# Shaping a minibinder against a Lysinibacillus CPCC protein

The starting design was an 87-residue minibinder that lay against its target, a cysteine-rich CPCC domain-containing protein from Lysinibacillus, mainly through two helices.

Target sequence (possibly a single domain): MLIFSRELALTNYAIYKISSLSKNEIDNILCSDYLDEEGETKEYDSVYSPNVQNFLVGHFTTIILVGISNNFLKKFLEDCFKDDVNIIGDEEVLYKCPCCGYLTLSTRGEYEVCRVCMWEDDGRSENDIERISSVNHSSIKDYRDKHRMLLEPENIPYKKGD

Starting binder: QEEITASEQAEAIFFFLKLIFEHFGERFAEDIEEFIEDADELSEEEVKERLEEMAKDLESMVDLFLEYLEALAEAIESEETRTKEEE

Backbone model:
């Protein structure tokens, strides 16, 4: 049995994901997010340089992968190492998306986009399913029907809320 | 089971680093293949530039891998020291 802290599990998953990207995919991320104080892309000798890779790992672990469930990380690591894995530590504390019910939101009512269903959170209650949301151009009820494929529970890497 | 041994953790990390190093090797091999396909159409100066860029990429990959190995070795030493002091 292999034992991982959540921090180490996320770091290894981030390194794996980044190593699987093409140079073009990395360049696109760096153009968007590897910026100096003036908003210009920082210079680097290679996308593989330690400074760039350390930035990418931090970007993934603190932003891209926030809220990934320990169950998903366990399955990923078990598949990689061909051994039983136990993860120690709790997932980040996130709010439940009022549309899909997954724990994906760092705040409420600030139009954060849910990573599972893409609903933009205007702060409404999960019971407020009939009122049209101006930013989503839909009610929750209609949005669920239209986006059923995003809401189906198959390998969703986030925790479902109560 | 709430304890993680340094040996079990190190073995898992080394295996994972091996997998990551294989991915880097694949990327570099792709660069070599592309260079071979283009070589007859490149000027002497373009060949030099391509080889210099490939050398920078390889050096950076090695530097990164060494940093990961050093960080792992430090983590293992810290765990062993902390465990002894607690006894």
């Amino acid at each position: 049995m292999l034992i991982f802290s959540r921090e180490l599990a996320l770091t290894n998953y981030a390194i794996y994901k980044i190593s699987s990207l093409s140079k073009n995919e990395i360049d696109n991320i760096l153009c968007s997010d590897y910026l100096d104080e003036e908003g210009e892309t920082k210079e680097y000798d290679s996308v593989y340089s330690p400074n760039v890779q350390n930035f990418l790992v931090g970007h993934f672990t603190t932003i891209i992968l926030v809220g990934i469930s320990n169950n998903f990380l366990k399955k990923f690591l078990e598949d990689c190492f061909k051994d039983d894995v136990n993860i120690i530590g709790d997932e980040e504390v996130l709010y439940k998306c009022p549309c899909c019910g997954y724990l994906t939101l760092s705040t409420r009512g600030e139009y954060e986009v849910c990573r599972v269903c893409m609903w933009e959170d205007d702060g409404r209650s999960e019971n407020d399913i009939e009122r049209i949301s101006s930013v989503n151009h839909s009610s929750i009820k209609d949005y669920r029907d239209k986006h059923r494929m995003l809401l189906e529970p198959e390998n969703i890497p986030y925790k479902k809320g109560d | 089971q709430e304890e993680i041994t340094a040996s079990e953790q190190a073995e898992a990390i080394f295996f994972f680093l091996k997998l990551i190093f294989e991915h880097f090797g694949e990327r570099f091999a792709e660069d070599i293949e592309e260079f071979i396909e283009d070589a007859d159409e490149l000027s002497e100066e373009e060949v030099k530039e391509r080889l210099e860029e490939m050398a920078k990429d390889l050096e950076s990959m090695v530097d990164l891998f060494l940093e990961y190995l050093e960080a792992l070795a430090e983590a293992i030493e810290s765990e062993e020291t902390r465990t002894k002091e607690e006894e």

On binder helix 1, A12, F15 and F16 met a largely hydrophobic patch that included target L2, F76 and F81. Farther along, L19, I20 and H23 rested on the target helix carrying Y16 and S19. Helix 2 ran past target Y48, S49 and P50, with binder D57 forming a salt bridge to target K23.

All structures and binding effects here are a model's estimates, and none was measured. Each design added mutations to the baseline, the best binder so far, and was compared with it.

## Along the binder's two helices

E2Q/S60K was predicted to diminish binding sharply. Binder E2, in the N-terminal loop, had no lasting target contact, while S60 on helix 2 sat against target Y48 and S49. The mutant could not be placed reliably. A long, charged lysine may not fit where serine did, though the mutations were not tested separately.

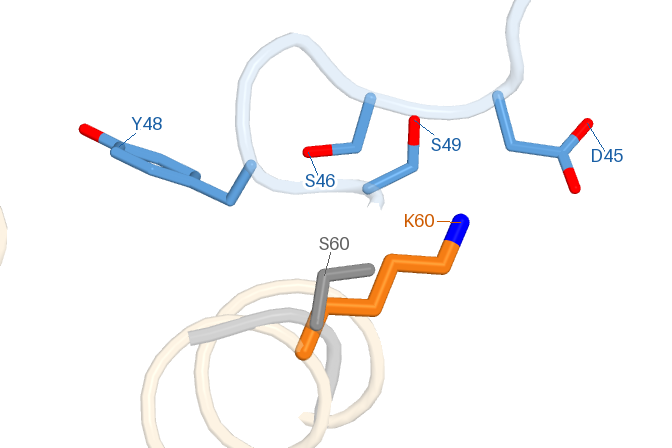
S60K beside target D45, S46, Y48 and S49, with the old side chain gray, the new one orange and target residues blue. Dashes in these pictures mark polar contacts in a single prediction; the discussion ignores those that don't recur across predictions.

With I4T/H23M, computed binding fell steeply. Binder I4 had no regular partner on the target, whereas H23 leaned on target Y16 and S19 and hydrogen-bonded to the serine. No dependable pose emerged, so the contacts could not show whether one mutation or the combination was responsible.

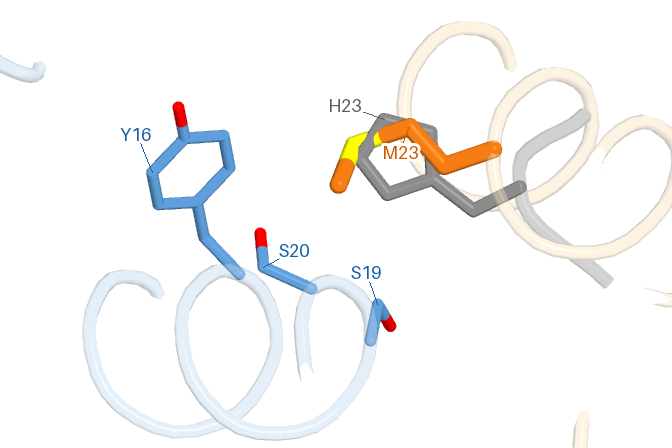
H23M near target Y16, S19 and S20.

L64Y made the binder far less likely to bind, by the model. The leucine on helix 2 had nestled against target P50 and Q53, and the tyrosine version had no trustworthy pose. A rigid, bulky ring probably needed more room than this site offered.

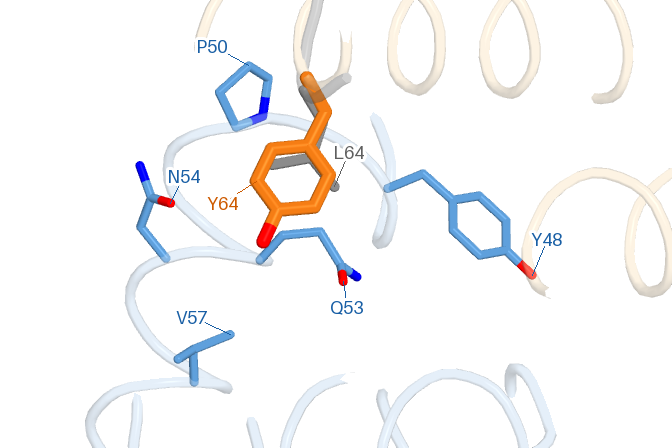
L64Y among target Y48, P50, Q53, N54 and V57.

E67L, a turn farther along helix 2, was predicted to destabilize the complex. Both glutamate and leucine touched target P50, so the added hydrophobicity bought no new partner. The contacts did not explain the decline.

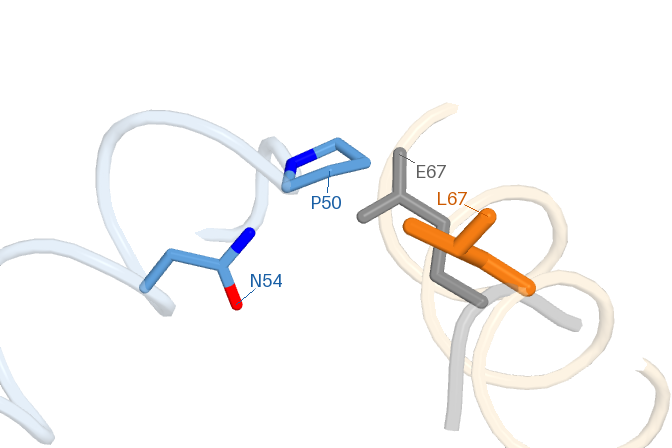
E67L next to target P50 and N54.

I13T left computed binding about where it was. The isoleucine on helix 1 had made no consistent contact, and threonine only grazed target F81, suggesting a position peripheral to the interface.

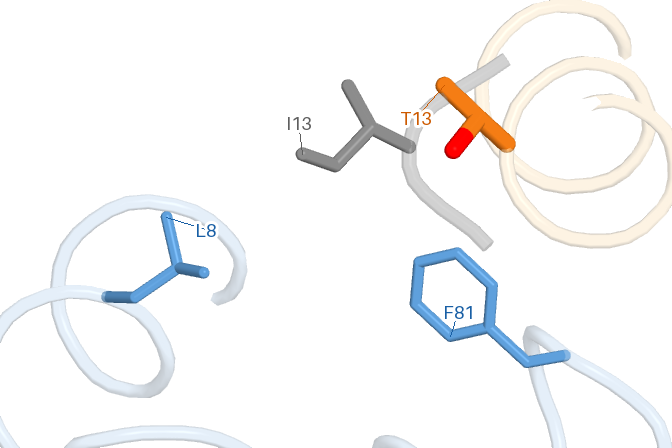
I13T near target L8 and F81.

K56R/D57N was predicted to destabilize the complex severely, and its pose was uncertain. Binder K56 had merely brushed target D45 and S46. D57, besides its salt bridge to target K23, had hydrogen-bonded to S46 and rested against Y48. Neutral asparagine cannot form a salt bridge, making it the likelier cause, although the arginine could have contributed.

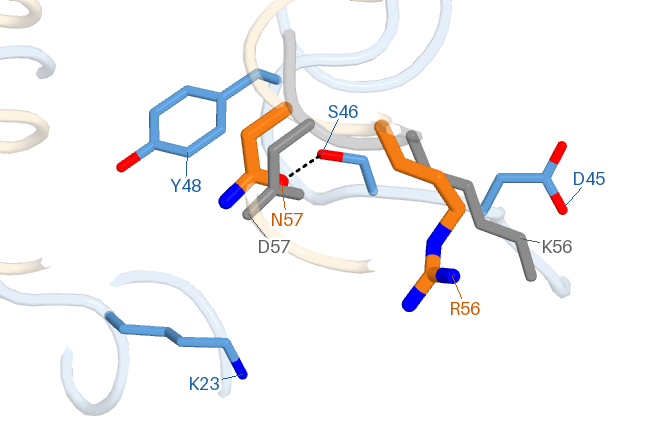
K56R and D57N with target K23, D45, S46 and Y48.

## The N-terminal end and its neighbours

For Q1N/F16Y, predicted binding was essentially unchanged. Binder Q1 had touched target I3, a contact that asparagine did not keep. On helix 1, F16 had contacted target N12, F76 and F81, while tyrosine lay against T11, N12 and I15 and hydrogen-bonded to N12. The polar gain may simply have offset the lost packing.

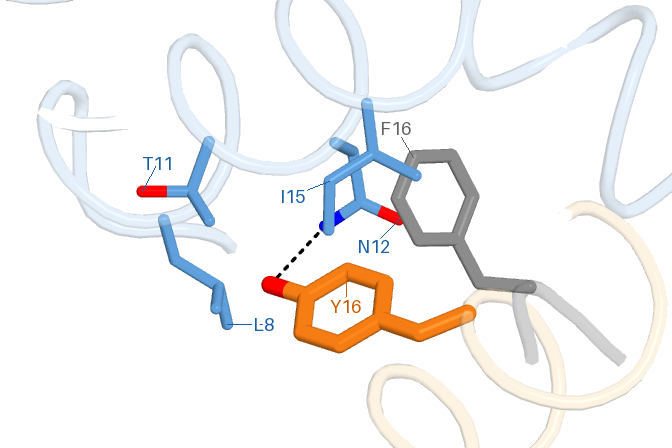
F16Y with target L8, T11, N12 and I15, the old binder overlaid on the new pose.

I4V made little difference to computed binding. Neither loop side chain engaged the target consistently. Binder A12 lost its contact with target L2, apparently at little cost.

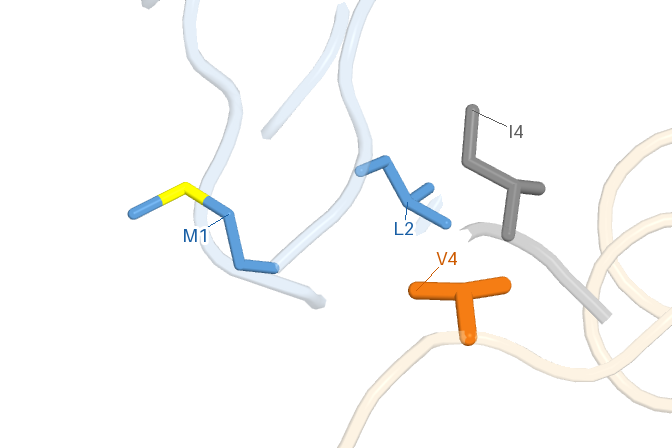
I4V near target M1 and L2, the old binder overlaid on the new pose.

E11L/S60A was predicted to boost binding. Binder E11 had lacked a stable contact, but leucine reached target L2 and F81, nonpolar partners better suited to it than to a carboxylate. Alanine at 60 kept serine's contacts with target Y48 and S49.

Elsewhere, binder I4 picked up target F4 and S5, and E8 hydrogen-bonded to the backbone of target I3. Binder A12, F16 and I20 lost touch with target L2, F81 and I15, respectively. The leucine's packing was a plausible source of the gain, but neither mutation was isolated. Both entered the baseline.

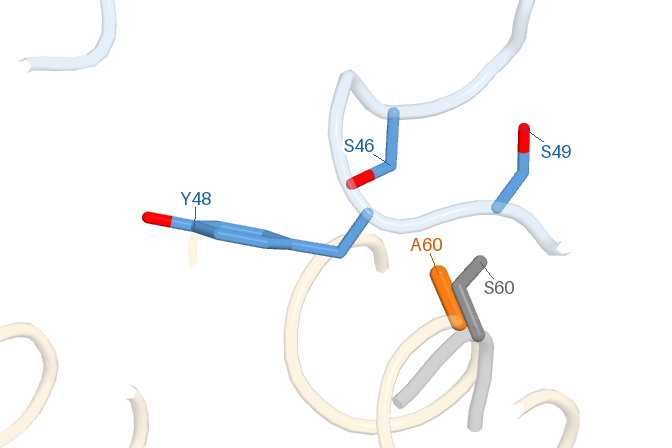
S60A against target S46, Y48 and S49.

Computed binding went down with E2N/D63G. Binder E2, which by then touched target I3, gave way to an asparagine that met target I88 instead. Glycine removed the contact between binder D63 and target P50, and binder F16 lost target T11. Glycine also tends to loosen helices, so helix 2 may have suffered, though either mutation could have been responsible.

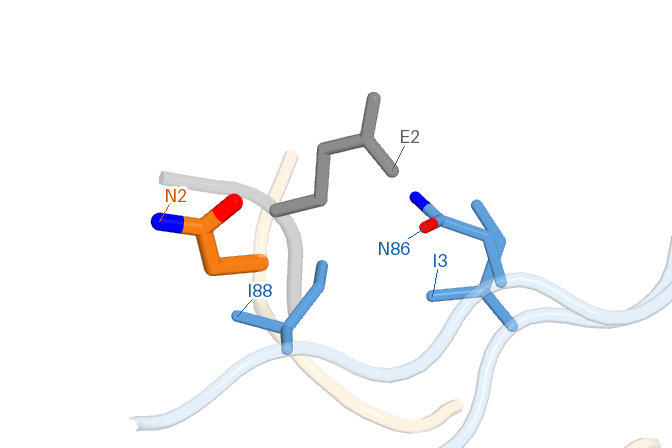
E2N near target I3, N86 and I88.

E2Y was about as likely to bind as the baseline, by the model. Tyrosine gave up the contact with target I3 and only skimmed I88. The large ring apparently found no pocket, and the glutamate's contact seemed dispensable.

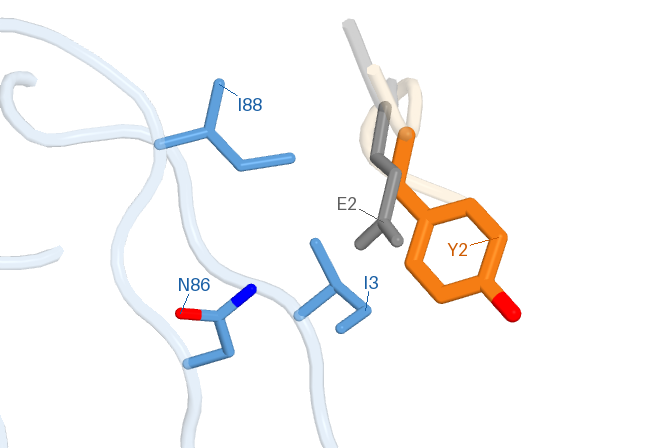
E2Y near target I3, N86 and I88.

E8V/R27H was predicted to stabilize the complex. Binder E8 had touched target I3 and hydrogen-bonded to its backbone, whereas valine settled against L2 and F4 on the same strand. Farther along helix 1, histidine at 27, like the arginine before it, made only glancing contact with target L21, S22 and Y48. Binder H23 gained target Y48, while I4 lost target F4.

Hydrophobic packing on the strand may have outweighed the lost hydrogen bond, but the credit could not be divided. Both mutations were carried forward.

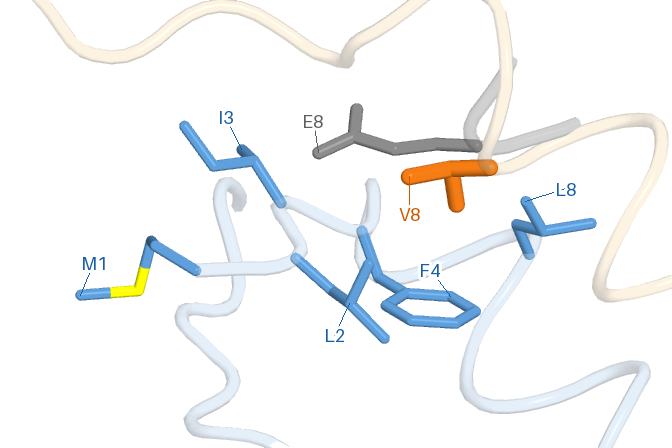
E8V against target M1, L2, I3, F4 and L8.

## Around target Y48

D57E/L64F was far less likely to bind, by the model, and yielded no reliable pose. Glutamate kept the charge at binder 57 but added length, possibly upsetting the fit with target K23, S46 and Y48. Phenylalanine put a ring where leucine had met target P50 and Q53, echoing the earlier tyrosine. Either could have accounted for the drop.

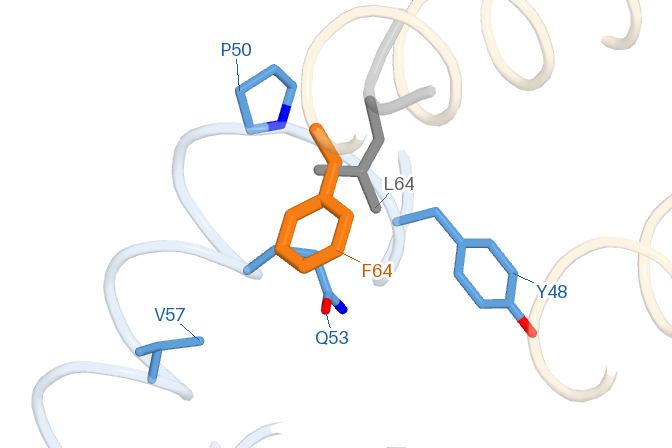
L64F among target Y48, P50, Q53 and V57.

With H23M, this time on its own, computed binding went up. In this baseline the histidine touched target S19 and Y48 but no longer had its starting hydrogen bond. Methionine kept both contacts and added target I18, a good match for a flexible, nonpolar chain. Binder H27 also came to rest on target Y48, hydrogen-bonding to it and to the backbone of L21.

The mutation joined the baseline. Its earlier poor showing may have reflected the accompanying I4T or the different background, which still had arginine at 27.

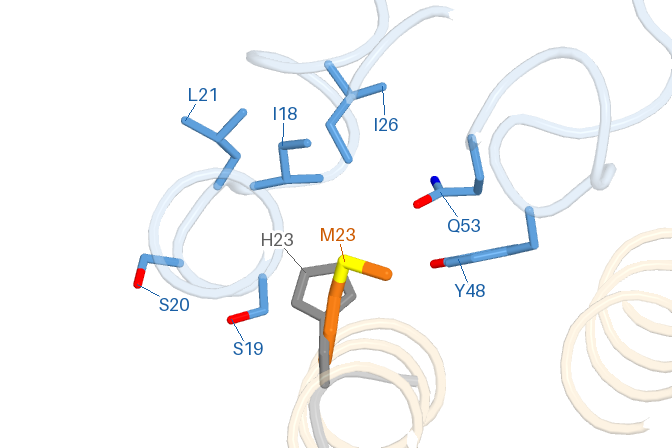
H23M with target I18, S19, S20, L21, I26, Y48 and Q53.

A12L/M23Y was predicted to diminish binding greatly. Leucine at binder 12 added target F4 and F81 to alanine's contact with L8. Tyrosine at 23 kept methionine's partners and added target I26 and Q53, hydrogen-bonding to the latter. Binder L11, however, lost target L2. The extra contacts did not explain the result, though one or both larger side chains may have crowded the interface.

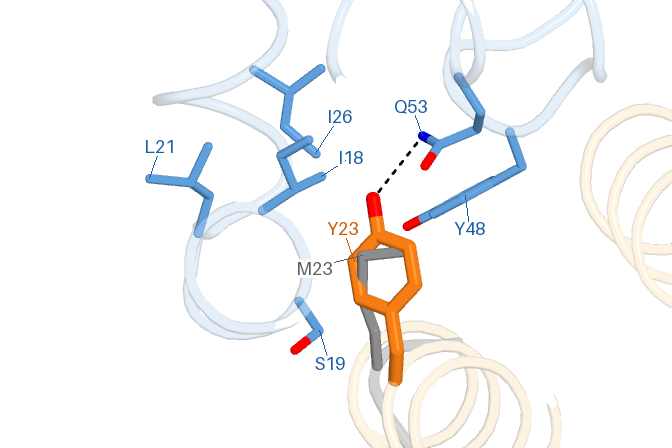
M23Y with target I18, S19, L21, I26, Y48 and Q53.

D57V sent computed binding sharply down. Valine still touched target Y48 but could make neither the salt bridge to K23 nor the hydrogen bond to S46. This single mutation suggested that the aspartate's polar interactions were central, although valine's poor fit to helices may also have mattered.

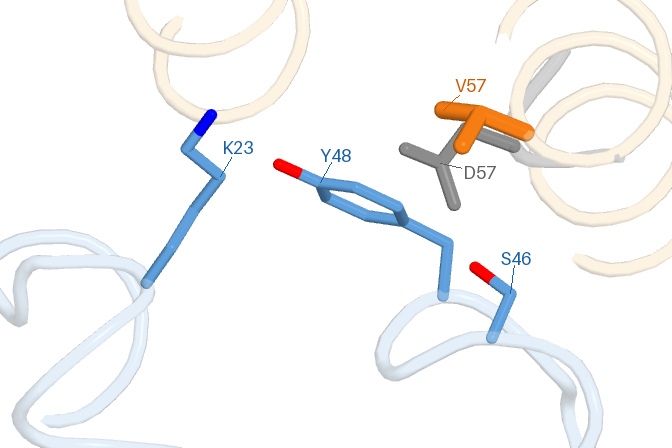
D57V beside target K23, S46 and Y48.

## What the target wants from a binder

The best design carried E8V/E11L/H23M/R27H/S60A. It had a confidently modelled interface and was predicted to bind far better than the start.

Final binder: QEEITASVQALAIFFFLKLIFEMFGEHFAEDIEEFIEDADELSEEEVKERLEEMAKDLEAMVDLFLEYLEALAEAIESEETRTKEEE

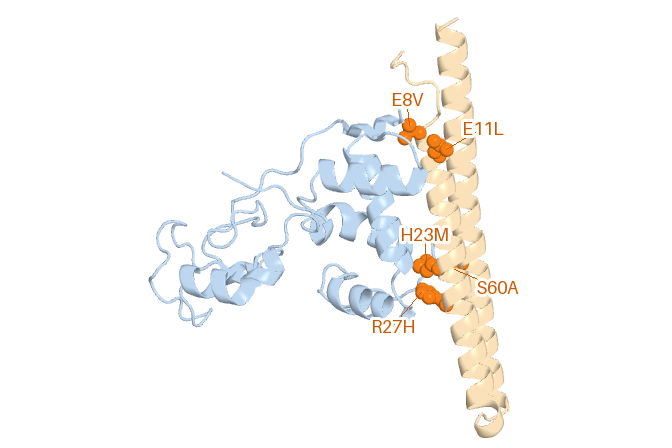
The final complex, with the target pale blue, the binder pale orange and side chains that differ from the start as orange spheres.

The predictions favored a hydrophobic face on binder helix 1. V8 and L11 covered target L2, F4 and F81, with a small A12 against target L8. Binder F15, F16 and L19 continued the surface over target F76, I15 and Y16. Near target I18 and Y48, flexible methionine was preferred at binder 23, alongside a hydrogen-bonding H27.

On helix 2, the predictions favored aspartate at 57, pairing with target K23 and S46; binder D31 also formed a salt bridge to that lysine in the final model. Position 60 suited a small side chain against target Y48 and S49, while D63, L64 and E67 lined target P50.

The changes to avoid were replacing D57, aromatic rings at 64 and leucine at 67. Lysine at 60, glycine at 63 and the larger residues tried at 12 and 23 were also suspect, though they appeared only in paired mutations. Overall, the model favored moderately sized nonpolar side chains on the hydrophobic patches, with the charge pairing to target K23 left intact.